Side-chain swaps in a minibinder against a GntR family transcriptional regulator

The site on this GntR family transcriptional regulator from Propionibacteriales poses a mixed chemical problem. Small nonpolar patches lie among charged and polar side chains, so a binder has to cover hydrocarbon without stranding groups that would otherwise pair with water.

Target sequence: MPSAAREPGDGPDHAERPDGAPRRTAPQDASGRGGRPTGPLVHIDAASPTPVFEQIIEQLRRGAVQGSLPAGTRLPAVRALAGELGVAVNTVAKAYRQLEAEGTVVTGGRNGTTIAGLADAEPTRVAEAARTLIARARDAGLSRDQALGLVARLW

Starting sequence of the 91-residue minibinder: SSEEILARGGASFDEIFYLAARDAMKEVGIDPNKDGILYDAWLLNPTGREKELEKLLIKKYGKKMAKKYKKALNKKMDKYMKIAEEAAARQ

In silico complex, binder last:
């Protein structure tokens, strides 16, 4: 049981989404406006063999890595994106949970769910590595105590 | 309670899923504290390995119970996500 998974936060702020008629290009310049990429945030290809939640993950991760979704960019709330895409809430929640686990997004903060900066993501990346270790240990038949012992020996 | 925790705001998606999975298991009669089943559900969800959990639930409790759990989980996620997002909006 990861005890850290149940830390309740105190009411972080939920910032307004940047919505409306954004410019087609989103560079920052002296004439102002920047911000959101034009076009839909995520495009679902129903003909793809890739599950919908994985398509969401891949497109948001790509945007974060390539810079079209800069650090600090606010993402839609899970229910709002689910409504926009016409998919189940749990499908989007699963995708956002994976992005959070790998450190691509952060939540629970003042601005809702945002694209992570490097410093924001480091503790989350350690947690993801630990989840990978635990999965491998369980596949190998190790008990919890055996896995903890291994980590202690290698530390 | 789960609703009380989520209404405070600031819950991560990990916390939302944990509470939903735990409460869905309780609702359908699965003890979330036995055999690491809640931990397996929590660990496997973000990896896309939910088929492994489904197989485990079918083996331990039967196909009918695995289906009941999945339905209950989806309902809890819908409800708990709503509460968490409304709490965040009140910040």
């Amino acid at each position: 049981m990861p005890s850290a998974a149940r830390e309740p936060g105190d009411g972080p702020d939920h910032a307004e989404r940047p919505d409306g008629a954004p410019r087609r290009t989103a560079p920052q310049d002296a004439s102002g406006r920047g911000g959101r990429p034009t076009g839909p945030l995520v495009h679902i290809d129903a003909a793809s063999p890739t599950p919908v939640f994985e398509q969401i993950i891949e497109q948001l991760r790509r945007g974060a890595v390539q810079g079209s979704l800069p650090a600090g960019t606010r993402l839609p709330a899970v229910r709002a994106l689910a409504g926009e895409l016409g998919v189940a809430v749990n499908t989007v929640a699963k995708a956002y949970r994976q992005l959070e686990a790998e450190g691509t997004v952060v939540t629970g903060g003042r601005n809702g769910t945002t694209i992570a900066g490097l410093a924001d993501a480091e503790p989350t990346r350690v947690a993801e590595a630990a989840r990978t270790l635990i999965a491998r240990a369980r596949d190998a038949g190790l008990s919890r105590d055996q896995a903890l012992g291994l980590v202690a020996r290698l530390w | 309670s789960s609703e009380e925790i989520l209404a405070r705001g600031g819950a991560s998606f990990d916390e939302i899923f944990y509470l939903a999975a735990r409460d869905a298991m309780k609702e359908v009669g699965i003890d979330p504290n036995k055999d690491g089943i809640l931990y397996d559900a929590w660990l496997l969800n973000p990896t896309g390995r939910e088929k492994e959990l489904e197989k485990l639930l079918i083996k331990k409790y039967g196909k009918k119970m695995a289906k009941k759990y999945k339905k209950a989980l989806n309902k809890k996620m819908d409800k708990y996500m709503k509460i968490a997002e409304e709490a965040a909006a009140r910040q």

All structures and outcomes below were computed, and none was measured. Every swap was made in the binder, each time on the best design so far.

Where Glu50 was changed to Asp in helix 4, predicted affinity climbed. Glutamate had both packed against target Lys94 and formed a salt bridge with it, whereas aspartate kept only the bridge. The binder shifted, and its Pro46 left target Gln98. The shorter acid may have allowed a better seating, although the contacts alone did not explain the gain. Asp50 was carried forward.

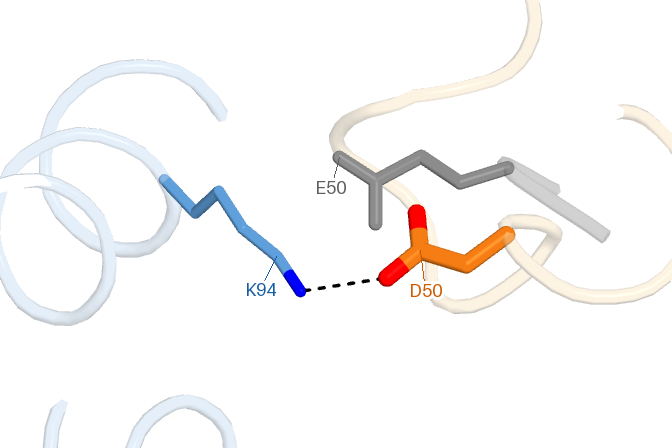
Glu50 to Asp beside target Lys94, with the old side chain in gray, the new one in orange and the target residue in blue. The close-ups each come from a single predicted structure, whose polar contacts are dashed; the text follows the consensus of the predictions, so the two can differ.

Ala11 to Tyr, in a loop, and Asp14 to Trp, in helix 2, together sent predicted binding steeply downward. Ala11 had only grazed target Thr107, while Asp14 had made a salt bridge to target Arg97 and a backbone hydrogen bond to target Glu100. The variant could not be placed reliably on the target. Lost charge pairing and added bulk were both plausible causes, and neither swap was kept.

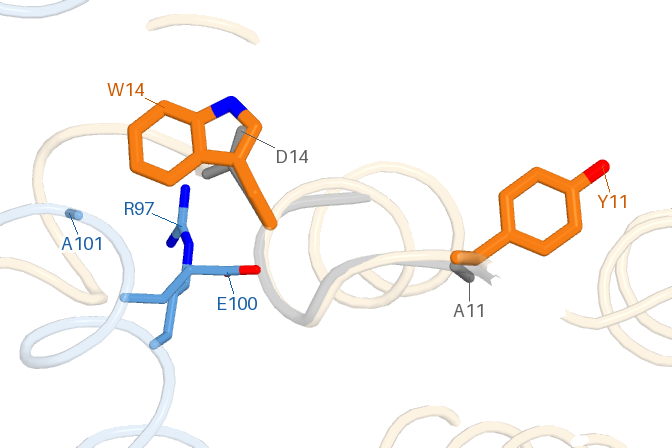
Asp14 to Trp and Ala11 to Tyr, overlaid on the earlier pose, with target Arg97, Glu100 and Ala101.

For the variant combining Phe13 to Met in helix 2 with Lys67 to Glu in helix 5, the result was a gain in predicted binding over the best design so far. Like phenylalanine, methionine lay against target Val78, Tyr96, Arg97 and Thr107. In a shifted pose it also reached target Ala93 and left Glu100, and its backbone hydrogen bond moved from Glu100 to Thr107. Position 67 had no lasting target contact in either form, which pointed to the flexible methionine as the likelier contributor. Both swaps were retained.

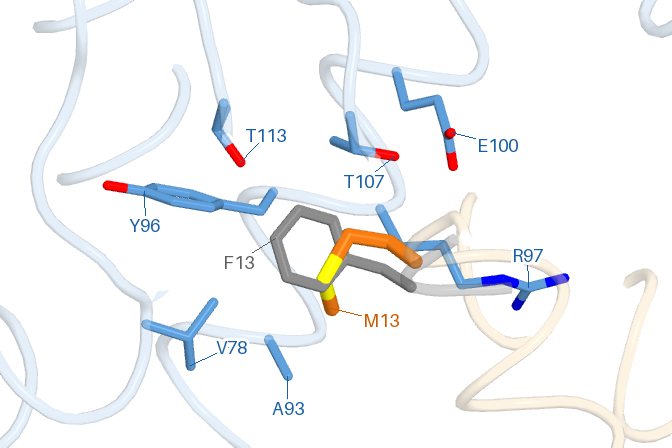
Phe13 to Met among target Val78, Ala93, Tyr96, Arg97, Glu100 and Thr107.

Modelling the reversal, Met13 to Phe, suggested poorer binding. The binder moved, and the ring regained target Glu100 but lost the contact with target Ala93 and the backbone hydrogen bond to Thr107. Because binder Glu67 stayed in place, this variant isolated position 13 and supported methionine as the better fit in this setting. Met13 stayed.

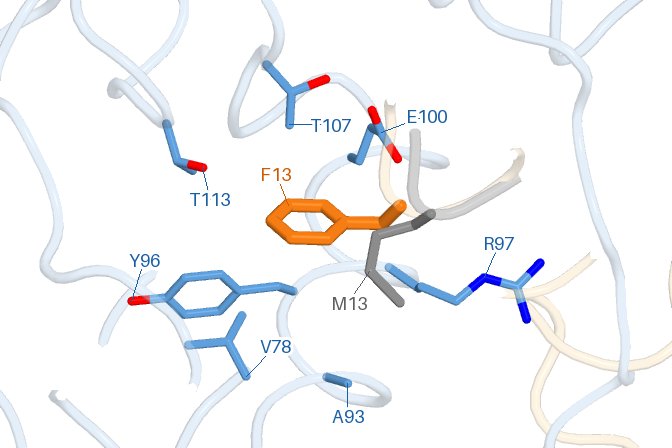
Met13 to Phe among target Val78, Ala93, Tyr96, Arg97, Glu100 and Thr107.

Benchmarked against the best design so far, a variant with Phe17 to Ser in helix 2, plus Trp42 to Phe and Asn45 to Ile in helix 3, ranked about equally for predicted binding. Ser17 still touched target Arg97. Position 42 kept its backbone hydrogen bond to that arginine and now packed against it instead of target Arg131. Ile45 gave up the asparagine's contacts with target Lys94 and Arg97. The changes may have been minor or may have offset one another, and none was adopted.

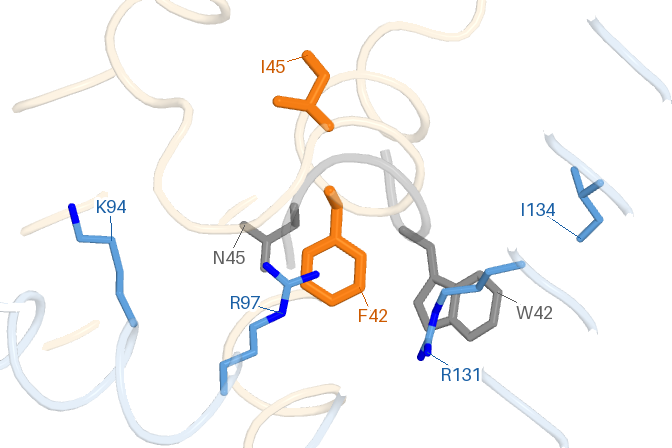
Trp42 to Phe and Asn45 to Ile with target Lys94, Arg97, Arg131 and Ile134.

With Gly10 to Glu in a loop and Glu85 to Arg in helix 5, predicted binding was far weaker than for the best design so far, and no dependable complex emerged. Gly10 had merely brushed target Gly108. Glu85 had rested against target Ala77, Val78 and Arg79, hydrogen bonding to the backbone of the latter two and forming a salt bridge with Arg79. Arginine cannot accept such bonds and would face a like charge, making it the more probable culprit. The pair was dropped.

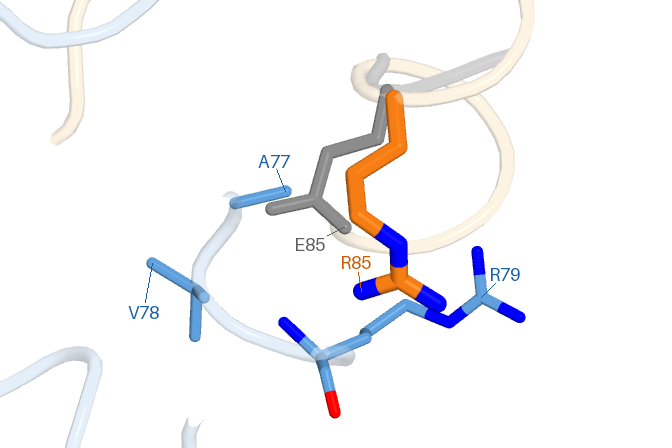
Glu85 to Arg, overlaid on the earlier pose, with target Ala77, Val78 and Arg79.

Where Glu85 to Met was the only swap, predicted affinity fell sharply, and the binder had no well-defined position on the target. Methionine has roughly the reach of glutamate but no carboxylate. Its failure suggested that packing could not replace the charge and hydrogen bonds at target Val78 and Arg79.

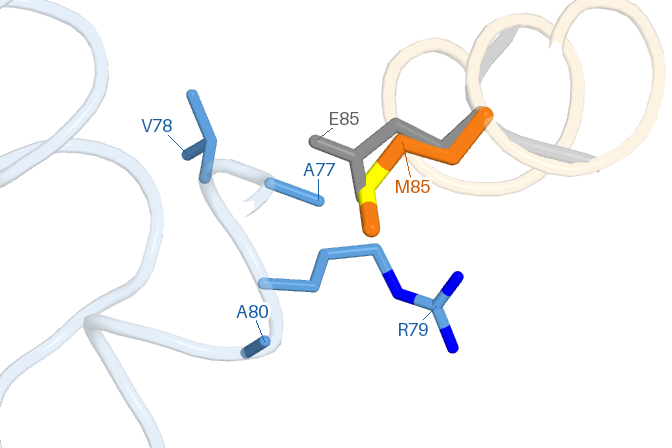
Glu85 to Met, overlaid on the earlier pose, with target Ala77, Val78, Arg79 and Ala80.

Glu85 to Ala drove computed binding far downward, again without a trustworthy pose. Alanine brings neither bulk nor positive charge, so crowding and repulsion were unlikely explanations. The feature common to the arginine, methionine and alanine variants was the missing carboxylate, and Glu85 was kept.

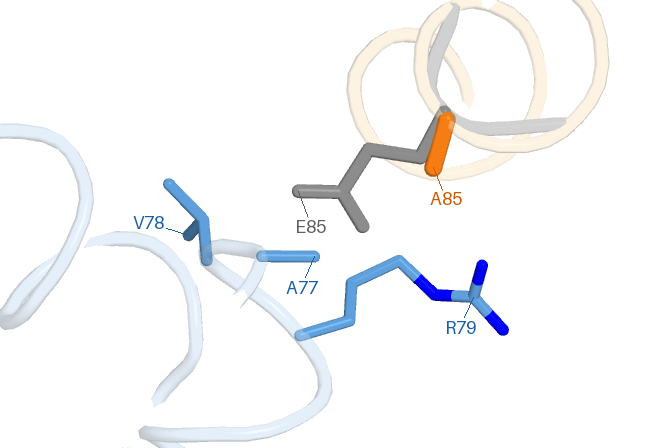
Glu85 to Ala, overlaid on the earlier pose, with target Ala77, Val78 and Arg79.

For the variant joining Met13 to Phe with Pro46 to Lys in helix 3 and Leu73 to Tyr in helix 5, the result was a large gain in predicted binding. Leu73 had made no persistent target contact, but the longer, hydroxyl-bearing tyrosine packed against target Asn90 and hydrogen bonded to it. Lys46 kept proline's contact with target Arg97 and added a backbone hydrogen bond, despite bringing like charges together. Phe13 lacked methionine's bond to target Thr107 but covered the same residues, this time including Ala93.

The binder also settled differently. Its Phe17 spread onto target Ala93 and Lys94, and its Asn45 bonded to target Asn90, while binder Asp14 lost its links to target Glu100 and Arg131 and binder Asp40 lost its bridge to target Arg138. Since Met13 to Phe alone had been unfavorable, the gain probably depended on one or both of the other swaps. All three were carried forward.

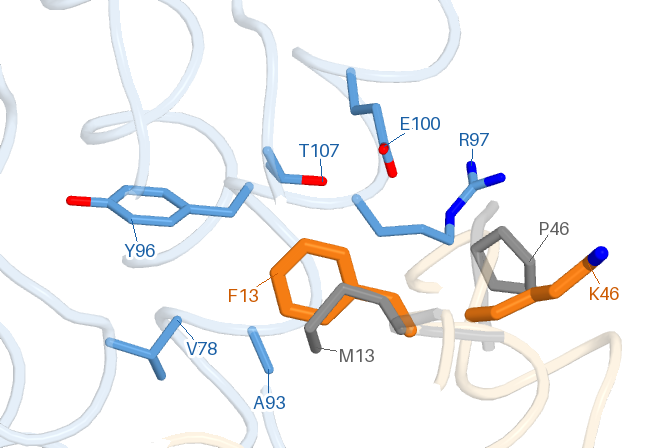
Met13 to Phe and Pro46 to Lys, with the old binder overlaid on the new pose, near target Val78, Ala93, Tyr96, Arg97 and Thr107.

Modelling Phe17 to Asp, Lys70 to Ile and Glu85 to Met together suggested much poorer binding, with no credible placement of the binder. Phe17 had covered target Ala93, Lys94 and Arg97, whereas Lys70, in helix 5, had only skimmed target Arg6 and Gly9. Glu85 to Met had already been disruptive alone, so little could be inferred about its companions. The variant was set aside.

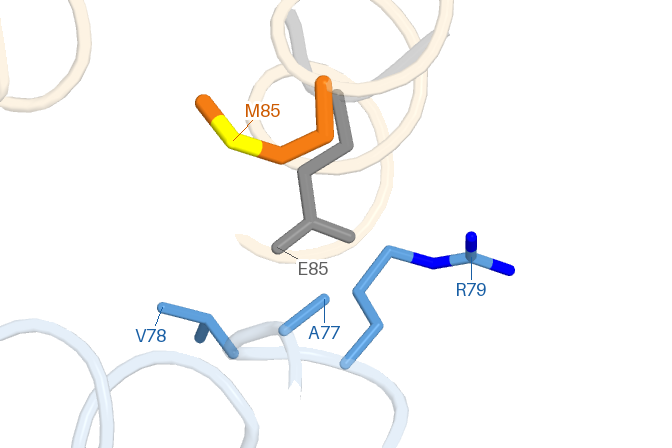
Glu85 to Met, overlaid on the earlier pose, with target Ala77, Val78 and Arg79.

Against the best design so far, the variant with Asn45 to Asp, Lys55 to Arg and Lys70 to Arg ranked lower for predicted binding. Asp45 preserved the hydrogen bond to target Asn90 and replaced packing against target Lys94 with a salt bridge. Position 55, in helix 4, stayed out of contact, and Arg70 lost the faint touch on target Arg6 and Gly9 as the pose moved. These contacts did not readily explain the decline, and the swaps were discarded despite the new salt bridge.

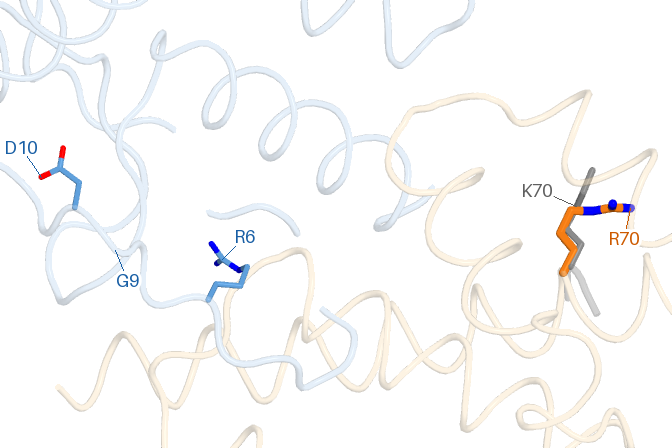
Lys70 to Arg with target Arg6, Gly9 and Asp10.

With Phe17 to Ser alone in place, predicted binding was far weaker. The ring had spanned target Ala93, Lys94 and Arg97, but serine scarcely reached Arg97. The binder shifted, and its Phe13, Asn45 and Met77 lost their packing against target Ala93, Lys94 and Asn90, respectively. Serine had been tolerated earlier, alongside other swaps, when Phe17 touched only Arg97. The ring had apparently become more important in the newer pose, and it was retained.

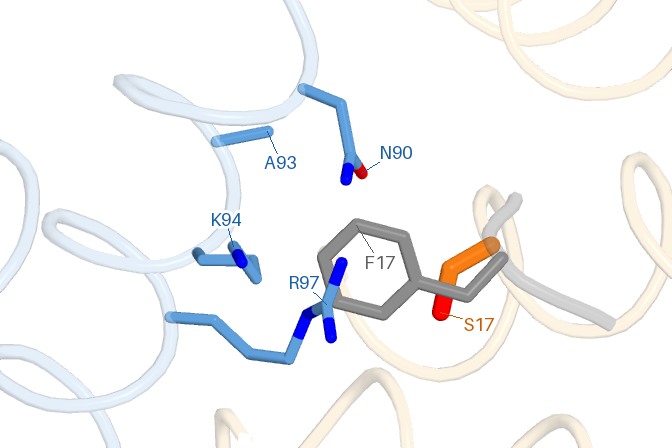
Phe17 to Ser with target Asn90, Ala93, Lys94 and Arg97.

Where the loop swaps Gly48 to Ala and Arg49 to Tyr were made along with Tyr73 to Leu, predicted affinity dropped steeply. Ala48 packed against target Phe53, which glycine had hardly touched, and position 49 remained off the interface. Leu73 lost both the hydrogen bond and the packing at target Asn90. Binder Phe13 and Phe17 withdrew from target Ala93, and Phe13 returned to target Glu100, much as in earlier poses. This was consistent with Tyr73 holding the newer arrangement, although the loop swaps could have contributed. None was kept.

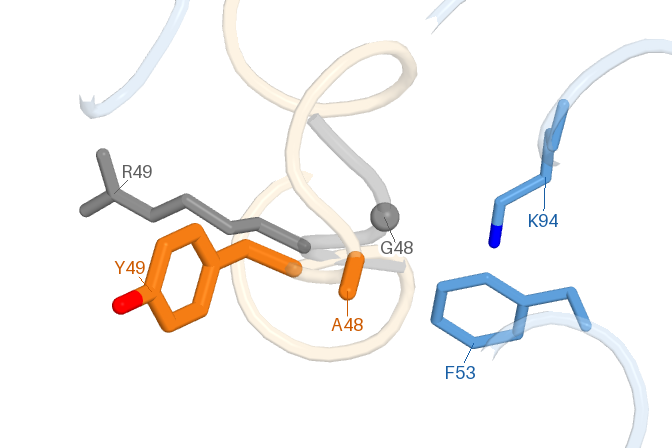
Arg49 to Tyr and Gly48 to Ala, with the old binder overlaid on the new pose, near target Phe53 and Lys94.

Leu43 to Val, Leu44 to Ile and Lys46 to Tyr, all in helix 3, moved predicted binding downward. Positions 43 and 44 had no stable target contact before or after. Tyr46 still lay against target Arg97 and removed the like-charge pairing, but lacked the backbone hydrogen bond. The shifted pose also brought binder Tyr18 and Trp42 against target Pro2 and Ala4. The lost bond, or the weaker helix preference of beta-branched residues, may have outweighed these additions, and the swaps were dropped.

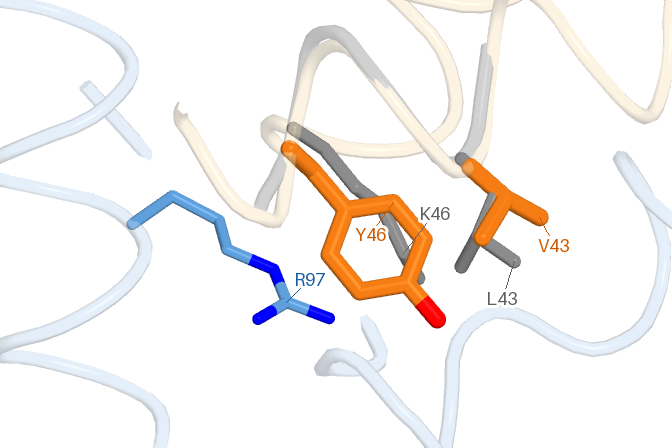
Lys46 to Tyr and Leu43 to Val, with the old binder overlaid on the new pose, near target Arg97.

For the Asp14 to Lys variant, the result was a large loss in predicted binding, with no reliable pose. By this stage Asp14 made only marginal contact with target Arg97, too little to explain the effect directly. Charges act over a distance, however, and a lysine near that arginine may have been repelled. Asp14 stayed.

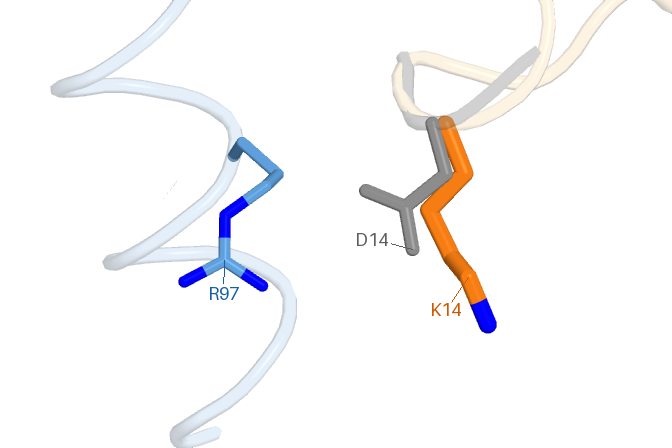
Asp14 to Lys, overlaid on the earlier pose, with target Arg97.

Modelling Asp50 to Trp with Lys82 to Tyr suggested much poorer binding. Asp50 had touched target Pro8 and paired with target Lys94. Tryptophan packed against target Gly9, Phe53 and Lys94 but could form no salt bridge. Tyr82, in helix 5, kept the lysine's contact with target Arg79, while the altered pose cost binder Asn45 and Glu85 their packing against Lys94 and Arg79. Added aromatic surface seemed a poor exchange for the charge pair, though neither swap was tested alone. Both were rejected.

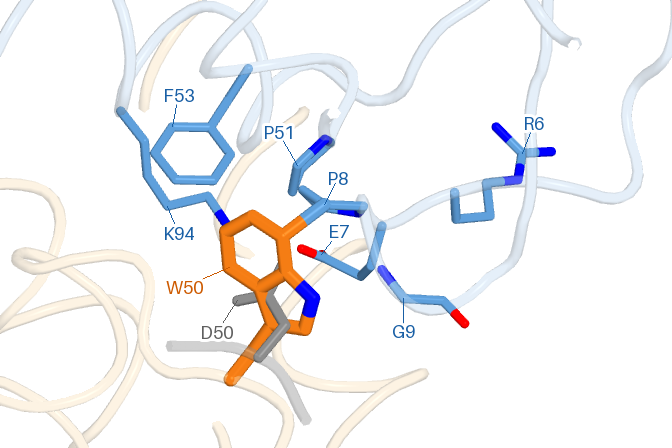
Asp50 to Trp with target residues including Pro8, Gly9, Phe53 and Lys94.

Compared with the best design so far, the variant carrying Phe13 to Pro, Arg49 to Ile and Asn74 to Tyr ranked far lower for predicted binding. Proline lost the ring's broad coverage and only grazed target Arg97, Glu100 and Thr107. Position 49 again made no lasting contact, and Tyr74, in helix 5, traded a light touch on target Asn90 for packing against Ala88. Binder Asn45 lost its hold on target Asn90 and Lys94. Proline was the likeliest cause, since it both uncovered the patch and could distort helix 2, but it was not isolated. The variant was not kept.

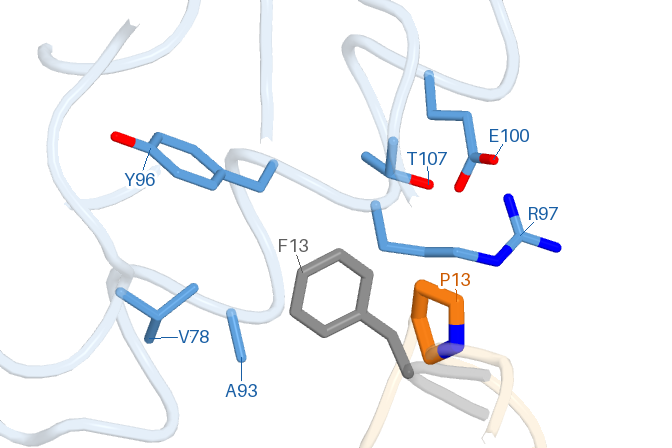
Phe13 to Pro among target Val78, Ala93, Tyr96, Arg97, Glu100 and Thr107.

With Leu53 to Glu in helix 4, predicted binding was about the same as for the best design so far. The pose shifted, but neither side chain engaged the target steadily, which probably explained the tolerance. The swap was not adopted.

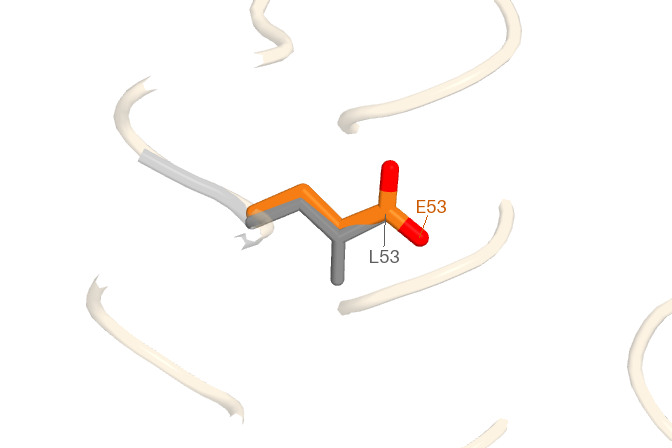
Leu53 to Glu, with the old binder overlaid on the new pose and no target residue near enough to be drawn.

The best design overall came from the variant that combined Met13 to Phe, Pro46 to Lys and Leu73 to Tyr. It differed from the start by Pro46 to Lys, Glu50 to Asp, Lys67 to Glu and Leu73 to Tyr, position 13 having returned to phenylalanine. Its interface was modelled with confidence, and its predicted binding was far better than that of the starting design.

Final sequence: SSEEILARGGASFDEIFYLAARDAMKEVGIDPNKDGILYDAWLLNKTGRDKELEKLLIKKYGKKMAEKYKKAYNKKMDKYMKIAEEAAARQ

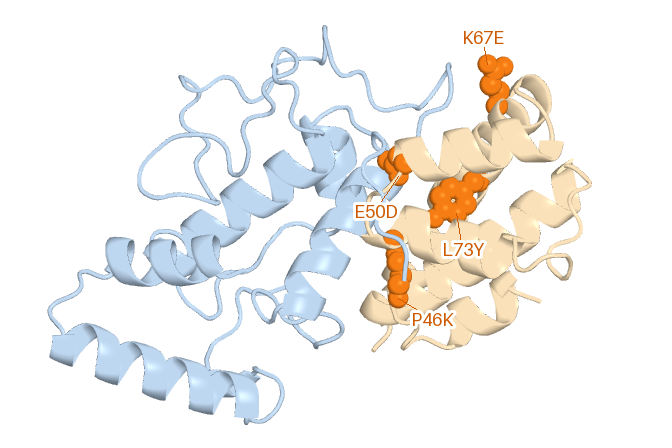
The whole final complex, with the target in pale blue, the binder in pale orange and the side chains that differ from the start as orange spheres.

Taken together, the predictions favored a binder that paired nonpolar coverage with well-placed polar groups. The clearest preferences were for glutamate at binder position 85, accepting hydrogen bonds from the backbone of target Val78 and Arg79, and for phenylalanine at 17, lying across target Ala93, Lys94 and Arg97. Position 13 called for a large nonpolar side chain against target Val78, Ala93 and Tyr96, with methionine preferred in the earlier setting and phenylalanine serving in the final one. Position 50 suited a short acid facing target Lys94. On the less direct evidence of combined swaps, the predictions also favored binder Tyr73 and Asn45 hydrogen bonding to target Asn90, and binder Lys46 making a backbone hydrogen bond with target Arg97. They argued against removing the carboxylate at 85, shrinking 17 in the final pose or placing a positive charge at 14 and, more tentatively, against proline at 13 and tryptophan at 14 or 50.